User: A tryptophan sits amid the helices that form the site on this target, the DUF724 domain-containing protein 4-like from Camelina sativa. Both chains are numbered sequentially.

Target: MTLILYTIKAILIVDVPPPGSGEDIVLPFTKTLDYWKEYELSEFYNRIPQRPHFRPLFYSLGIFREWVALSLTMTFIELTKIVDDIGEDTPRSKLDGYKEASEMLEEHGFDVKAPLSRIKELLSVVKNGLKNIIEEQKGVEKDV

Starting nanobody: EVQLVESGGGLVQAGGSLRLSCVASGIPIELSINAWYRQPPGNERDWVATINIRMTKYADSVKGRFTVSRDNAKNTLYLQMNSLEPEDTATYYCWDFIRQIWGQGTLVTVSS

Computed backbone of the complex, before any changes:
Amino acid sequence: MTLILYTIKAILIVDVPPPGSGEDIVLPFTKTLDYWKEYELSEFYNRIPQRPHFRPLFYSLGIFREWVALSLTMTFIELTKIVDDIGEDTPRSKLDGYKEASEMLEEHGFDVKAPLSRIKELLSVVKNGLKNIIEEQKGVEKDV
Amino acid sequence: EVQLVESGGGLVQAGGSLRLSCVASGIPIELSINAWYRQPPGNERDWVATINIRMTKYADSVKGRFTVSRDNAKNTLYLQMNSLEPEDTATYYCWDFIRQIWGQGTLVTVSS
Repeated sequence: MTLILYTIKAILIVDVPPPGSGEDIVLPFTKTLDYWKEYELSEFYNRIPQRPHFRPLFYSLGIFREWVALSLTMTFIELTKIVDDIGEDTPRSKLDGYKEASEMLEEHGFDVKAPLSRIKELLSVVKNGLKNIIEEQKGVEKDV
Repeated sequence: EVQLVESGGGLVQAGGSLRLSCVASGIPIELSINAWYRQPPGNERDWVATINIRMTKYADSVKGRFTVSRDNAKNTLYLQMNSLEPEDTATYYCWDFIRQIWGQGTLVTVSS
């Protein structure tokens, strides 16, 4: 059973068409909550056209699917706001968490290329800065 | 690595209150989608409550008595349990939807 679920998940991910590529996406739930209008009209949600498919939610109990999908939509909006304001002083543990949240949103069909690219850039700067400090210390030791 | 650690369980008399904690490591809780579940003795795990960035949802059996909240600075999720009944006796588990992991659980016993 568990292996079958992983196989179905992998097949669904591979078979999903790119956002904006054609016909309407069939959601694993029906939108019944009034909150959808609030979040789908948000300027942060609409910076880049979003067509999330939410296909991983086929593994969730049907009664929770809409709640989780709405939660992911809120997370996308908040992640977008957070990434507008992050910089090199952001702790690595936070950057790692934002990266994982971005990857999870991408798995559900959100377009997170911009925020994910920014997060990865910041993670690279931290690593490069450490390398430069180590090389400067090695240089000083040689002269002495 | 991501871990969830529950604490705060114990023995309490009916009508009493108890606050459970779930400390998350490895991911910022401000972006998490979390849940509390409970497993009564000899039974399956039942959903109790969920929390996302802005909203909470509760099982009918706990509405008005339980409150889920979080402290982003401590990376900690809470379950405040008031007006406890013997039927609330269970092992309580924290769940992280992003990582799909459980904590180890904390036992709550409500005596008559």

How do they meet?

Advisor: The structures here are models, so every effect on binding is a prediction. The nanobody's CDR2 gathers around that tryptophan, Trp67, while CDR1 lies near the target's Tyr98 and CDR3 near its Val68 and Met104. Each design applies swaps to the parent sequence, the best nanobody so far.

User: What happens with tryptophan in place of Glu30, leucine in place of Ile33, tyrosine in place of Thr56 and leucine in place of Phe97?

Advisor: Predicted affinity falls sharply, and no reliable pose emerges. Tryptophan cannot keep Glu30's salt bridge to target Lys94, but any of the swaps could be responsible.

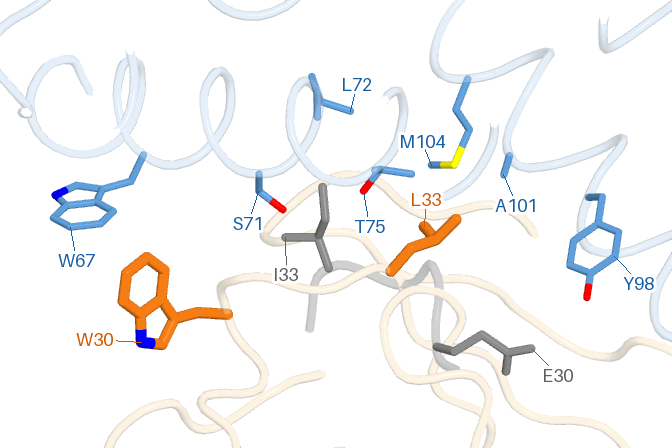
Leu33 and Trp30 near target Ser71, Leu72 and Tyr98, with old side chains gray, new ones orange and the target blue. These views use one predicted model apiece and draw its polar contacts as dashes; some don't hold up in repeat predictions, and the text doesn't count them.

User: And glycine in place of Ile27, glutamate in place of Ile33, valine in place of Ile53 and tryptophan in place of Phe97?

Advisor: This is a far poorer predicted binder, with no dependable placement. Ile33 rested against target Ser71 and Leu72, where a charge may be costly, though that swap is not isolated.

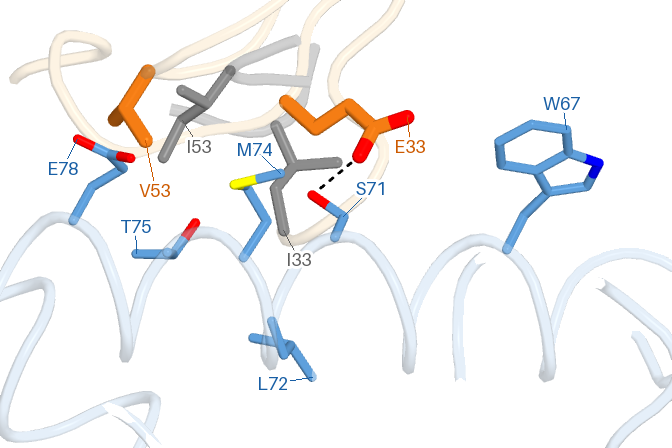
Glu33 and Val53 near target Ser71, Leu72 and Met74.

User: What about threonine in place of Asn52 and histidine in place of Ile53?

Advisor: The design scores far below the parent, and its pose is uncertain. Asn52 hydrogen-bonded to target Ser71 beside Trp67, and the shorter threonine may not reach.

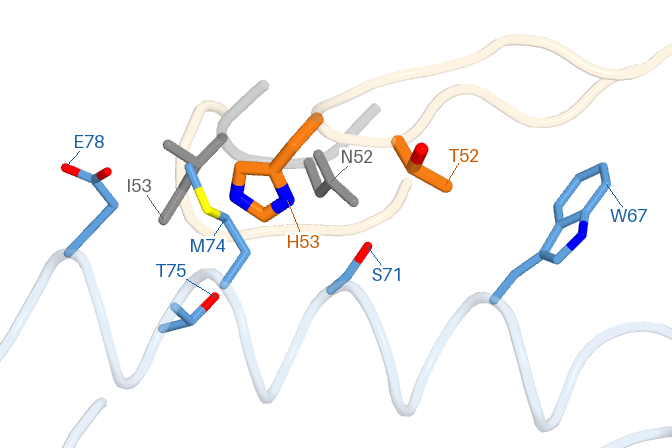
Thr52 and His53 near target Trp67, Ser71 and Met74.

User: Suppose we put threonine in place of Pro28, isoleucine in place of Leu31, arginine in place of Asn52 and lysine in place of Arg99?

Advisor: Predicted affinity decreases steeply, leaving no trustworthy pose. Leu31 nestled among target Thr75, Leu79, Ile82 and Tyr98, where a differently branched chain may fit badly. Asn52's hydrogen bond is also at stake.

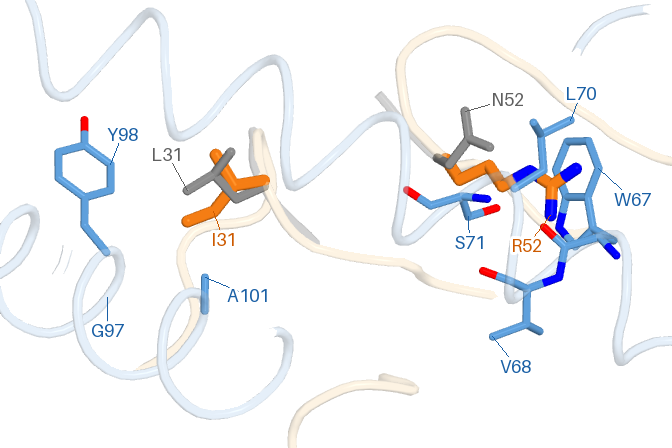
Ile31 and Arg52, overlaid on the parent's pose, near target Trp67, Ser71 and Tyr98.

User: How about asparagine in place of Pro28, valine in place of Leu31, tyrosine in place of Asn52 and leucine in place of Ile53?

Advisor: The set is predicted to be very damaging, and the nanobody finds no convincing position. Valine may underfill Leu31's hydrophobic niche, and tyrosine may crowd target Ser71.

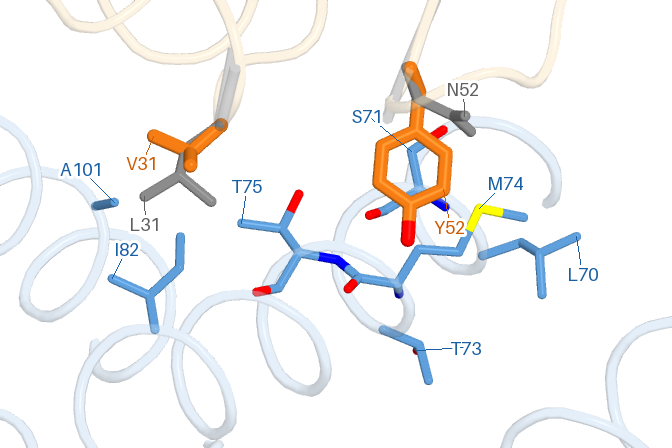
Val31 and Tyr52, overlaid on the parent's pose, near target Ser71, Thr75 and Ile82.

User: Threonine in place of Arg54, with arginine in place of Lys57?

Advisor: Predicted affinity drops a long way, with no credible pose. Threonine cannot reproduce Arg54's salt bridge to target Glu38 and probably cannot reach Tyr39. The other swap, against target Trp67, may contribute.

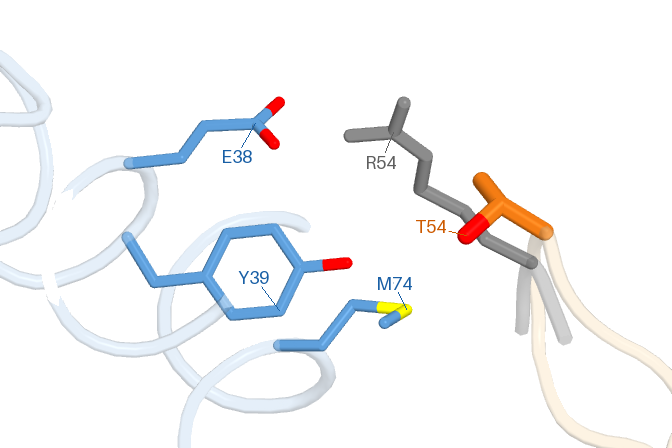
Thr54 near target Glu38, Tyr39 and Met74.

User: What do glycine in place of Glu30 and valine in place of Ile33 do?

Advisor: They are predicted to be tolerated, with little change, so the parent stays. Glycine gives up the links to target Lys94 and Tyr98, and valine touches Ser71 but not Leu72. The nanobody's Ile27 gains packing on target Glu100. The Lys94 salt bridge appears dispensable here.

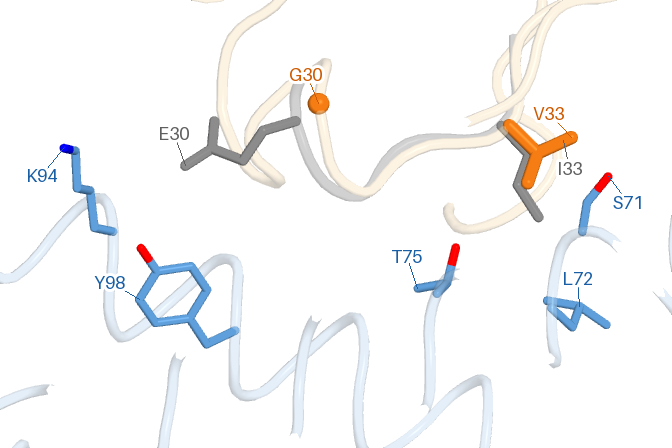
Gly30 and Val33 near target Ser71, Leu72, Lys94 and Tyr98.

User: And glutamine in place of Thr50 with aspartate in place of Phe97?

Advisor: This scores well below the parent and cannot be placed reliably. Thr50 lay against target Trp67 and Phe97 against Val68. Glutamine may be too long there, or aspartate too short to shield its charge from a hydrophobic surface.

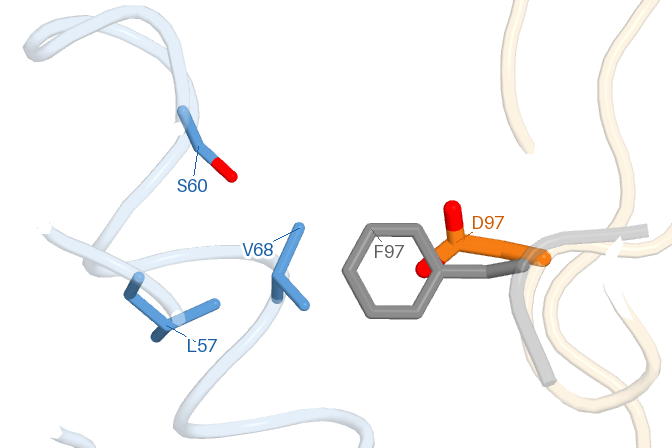
Asp97 near target Leu57, Ser60 and Val68.

User: What comes of proline in place of Ile53 and threonine in place of Ile98?

Advisor: Predicted affinity increases, and this becomes the parent sequence. Proline keeps the contact with target Met74 but loses Glu78, while threonine still meets Met104. Those contacts don't explain the gain, though proline might stiffen CDR2.

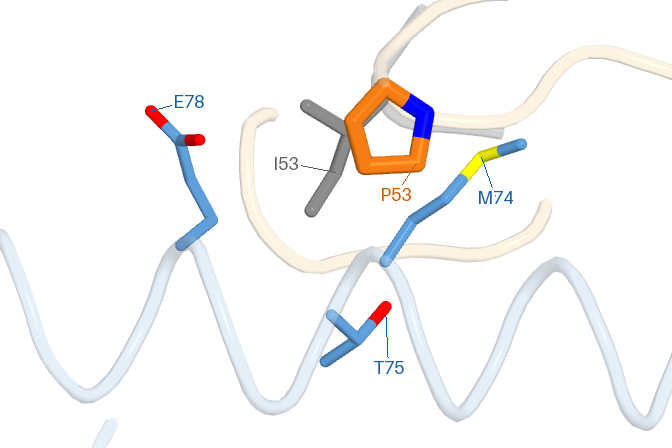
Pro53 near target Met74, Thr75 and Glu78.

User: How does it take leucine in place of Pro28, isoleucine in place of Met55 and glutamate in place of Phe97?

Advisor: Predicted affinity holds about level, and the swaps are not kept. Leucine adds target Lys94 to proline's contacts with Gly97 and Tyr98, isoleucine loses Trp67, and glutamate still touches Val68. Gains and losses may cancel.

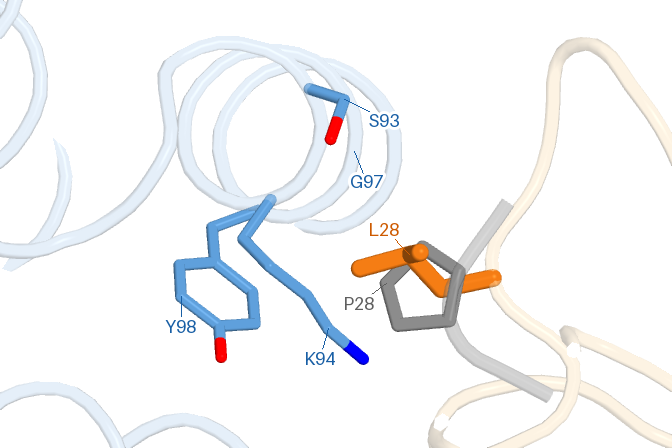
Leu28 near target Lys94, Gly97 and Tyr98.

User: Valine in place of Glu30, histidine in place of Leu31 and tyrosine in place of Asn52?

Advisor: The result is a much poorer predicted binder without a settled pose. Polar histidine may suit Leu31's hydrophobic niche badly, and Asn52's bond to target Ser71 is again at risk. Leu31 has only changed alongside Asn52, so its own share is unknown.

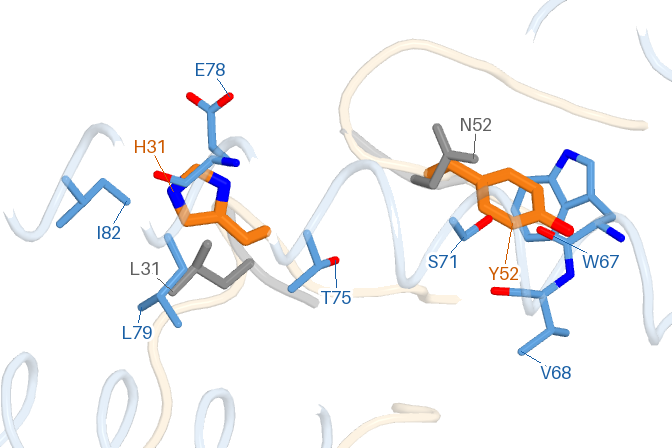
His31 and Tyr52, overlaid on the parent's pose, near target Ser71, Thr75 and Leu79.

User: What about leucine in place of Pro28, serine in place of Ile33, serine in place of Thr50 and valine in place of Thr98?

Advisor: Predicted affinity rises greatly, making this the parent sequence. Ser33 trades nonpolar contact for hydrogen bonds to target Trp67 and Ser71, and Ser50 stays against Trp67. Val98 reaches target Leu72 as well as Met104, and Leu28 adds Lys94. The nanobody's Phe97 now also meets target Phe64 and Trp67. Smaller side chains may let the surfaces close up, but no swap earns the credit alone.

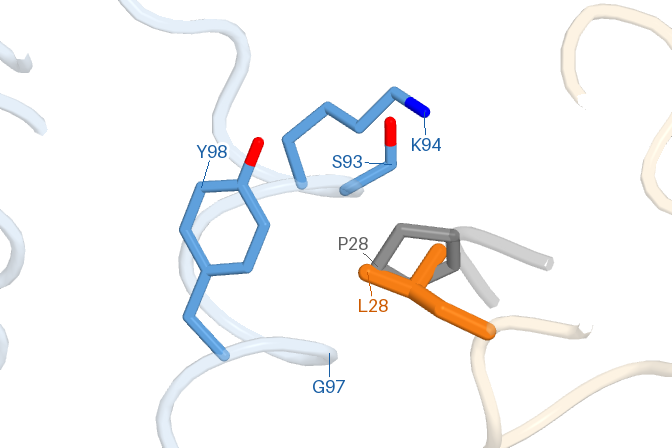
Leu28 beside target Ser93, Lys94, Gly97 and Tyr98.

User: Then leucine in place of Ile27, glycine in place of Ser50 and methionine in place of Phe97?

Advisor: These are predicted to be strongly damaging. Glycine hardly grazes target Trp67, methionine loses Phe64, and the nanobody's Met55 slips off target Met74. Position 27 remains marginal, so thinner packing around the tryptophan is the likelier cause.

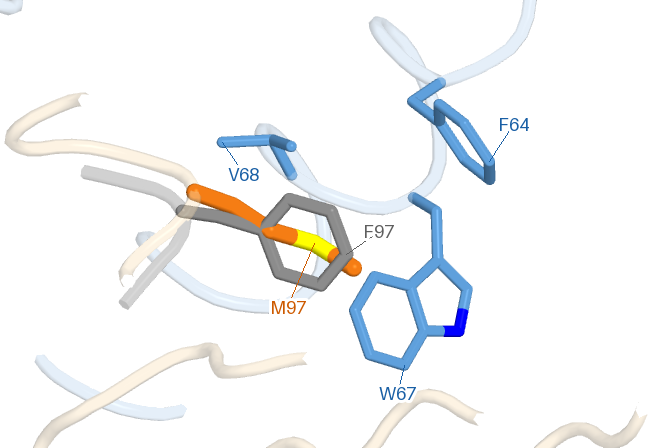
Met97 near target Phe64, Trp67 and Val68.

User: And leucine in place of Ile27, lysine in place of Arg54, valine in place of Met55 and lysine in place of Arg99?

Advisor: The design scores below the parent. Lys54 loses the salt bridge to target Glu38 and sits near Lys81, a like charge, which plausibly hurts. Lys99 keeps its bridge to target Glu100 but loses Met104. Val55 retains methionine's partners, and Leu27 makes no lasting contact.

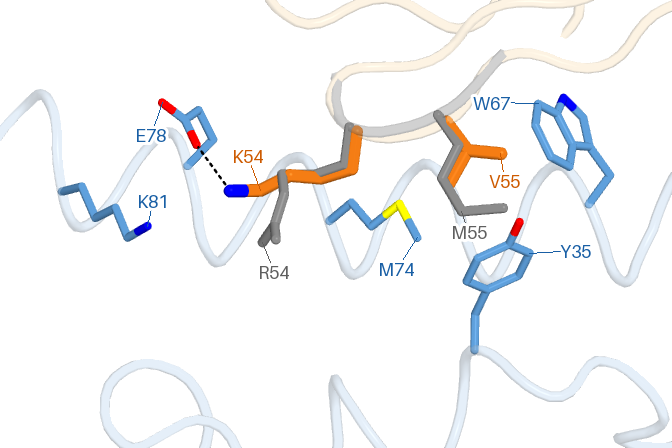
Lys54 and Val55 near target Tyr35, Met74 and Lys81, with the parent overlaid on the new pose.

User: What follows from tyrosine in place of Pro53, glutamate in place of Phe97 and methionine in place of Val98?

Advisor: This is a better predicted binder, and it takes over as the parent sequence. Where proline met only target Met74, tyrosine also covers Glu78 and Thr75, hydrogen-bonding to the latter. Glu97 gives up target Phe64 but hydrogen-bonds to Trp67, and Met98 adds Ser71. Together these seem to outweigh the hydrogen bonds lost by the nanobody's Leu31 and Ser33.

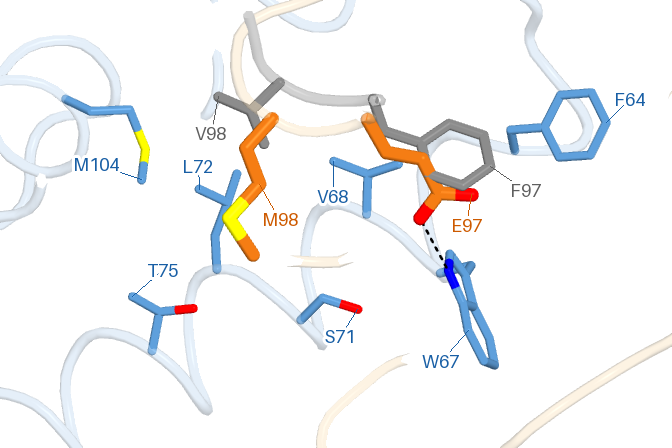
Glu97 and Met98 near target Trp67, Val68, Leu72 and Met104.

User: Tyrosine in place of Ser32, leucine in place of Ser50 and histidine in place of Arg54?

Advisor: Predicted affinity decreases greatly. Tyr32 gains target Ala101 and Met104, and His54 touches more of the target, but the Glu38 salt bridge disappears. Leu50 moves from target Trp67 to Phe64, and Tyr53 loses its bond to target Thr75. Added contact apparently cannot replace those specific pairings.

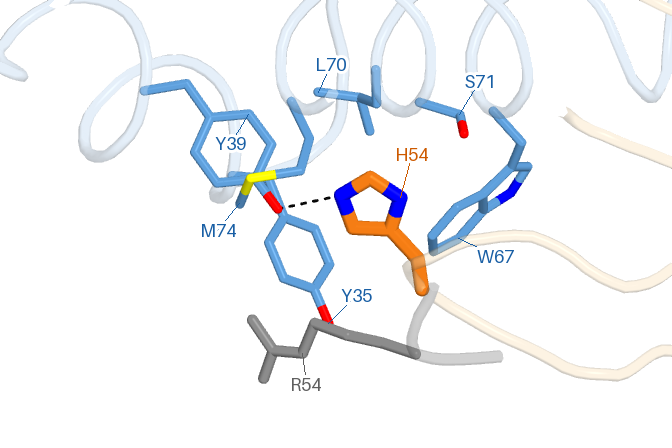
His54 near target Tyr35, Tyr39 and Trp67, with the parent overlaid on the new pose.

User: And histidine in place of Ile27 with glutamate in place of Ser33?

Advisor: Predicted affinity falls. His27 still meets target Glu100, and Glu33 hydrogen-bonds to Trp67 and Ser71, which serine now only brushed. However, the nanobody's Trp47, Ser50 and Tyr53 each lose an interaction, suggesting that the longer, charged side chain displaces its neighbors.

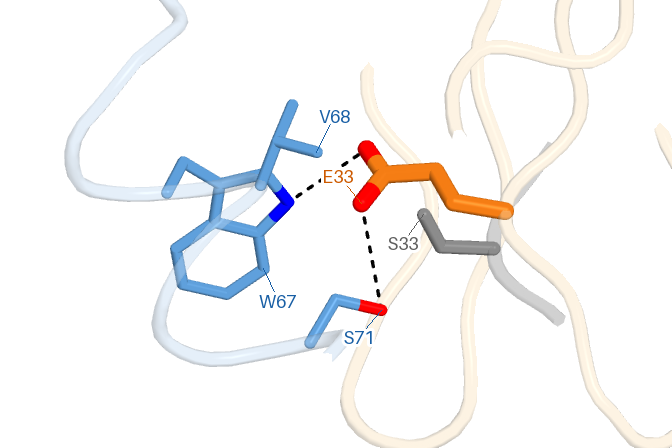
Glu33 near target Trp67, Val68 and Ser71.

User: Which design is best overall?

Advisor: The one carrying Leu28, Ser33, Ser50, Tyr53, Glu97 and Met98 is a far better predicted binder than the start, with a confidently modeled interface.

Its sequence: EVQLVESGGGLVQAGGSLRLSCVASGILIELSSNAWYRQPPGNERDWVASINYRMTKYADSVKGRFTVSRDNAKNTLYLQMNSLEPEDTATYYCWDEMRQIWGQGTLVTVSS

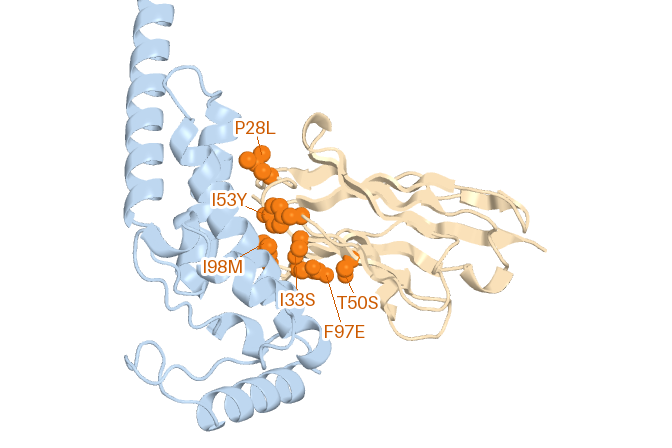
The final complex, with the target pale blue, the nanobody pale orange and changed side chains as orange spheres.

User: What does this target want from a binder?

Advisor: The predictions favor close packing around target Trp67, with small side chains at nanobody positions 33 and 50 and a hydrogen-bond acceptor such as Glu97. In CDR2 they favor Asn52 bonding to target Ser71, Tyr53 lying across Met74 and Thr75, and Arg54 pairing with Glu38 and Tyr39. Hydrophobic side chains suit position 28 against target Tyr98, position 31 by Leu79, and position 98 over Leu72 and Met104, while Arg99 complements target Glu100.

They disfavor replacing Leu31, Asn52 or Arg54, putting glutamate at 33, and using glycine or a long side chain at 50. Since the swaps came in groups, each preference is an inference.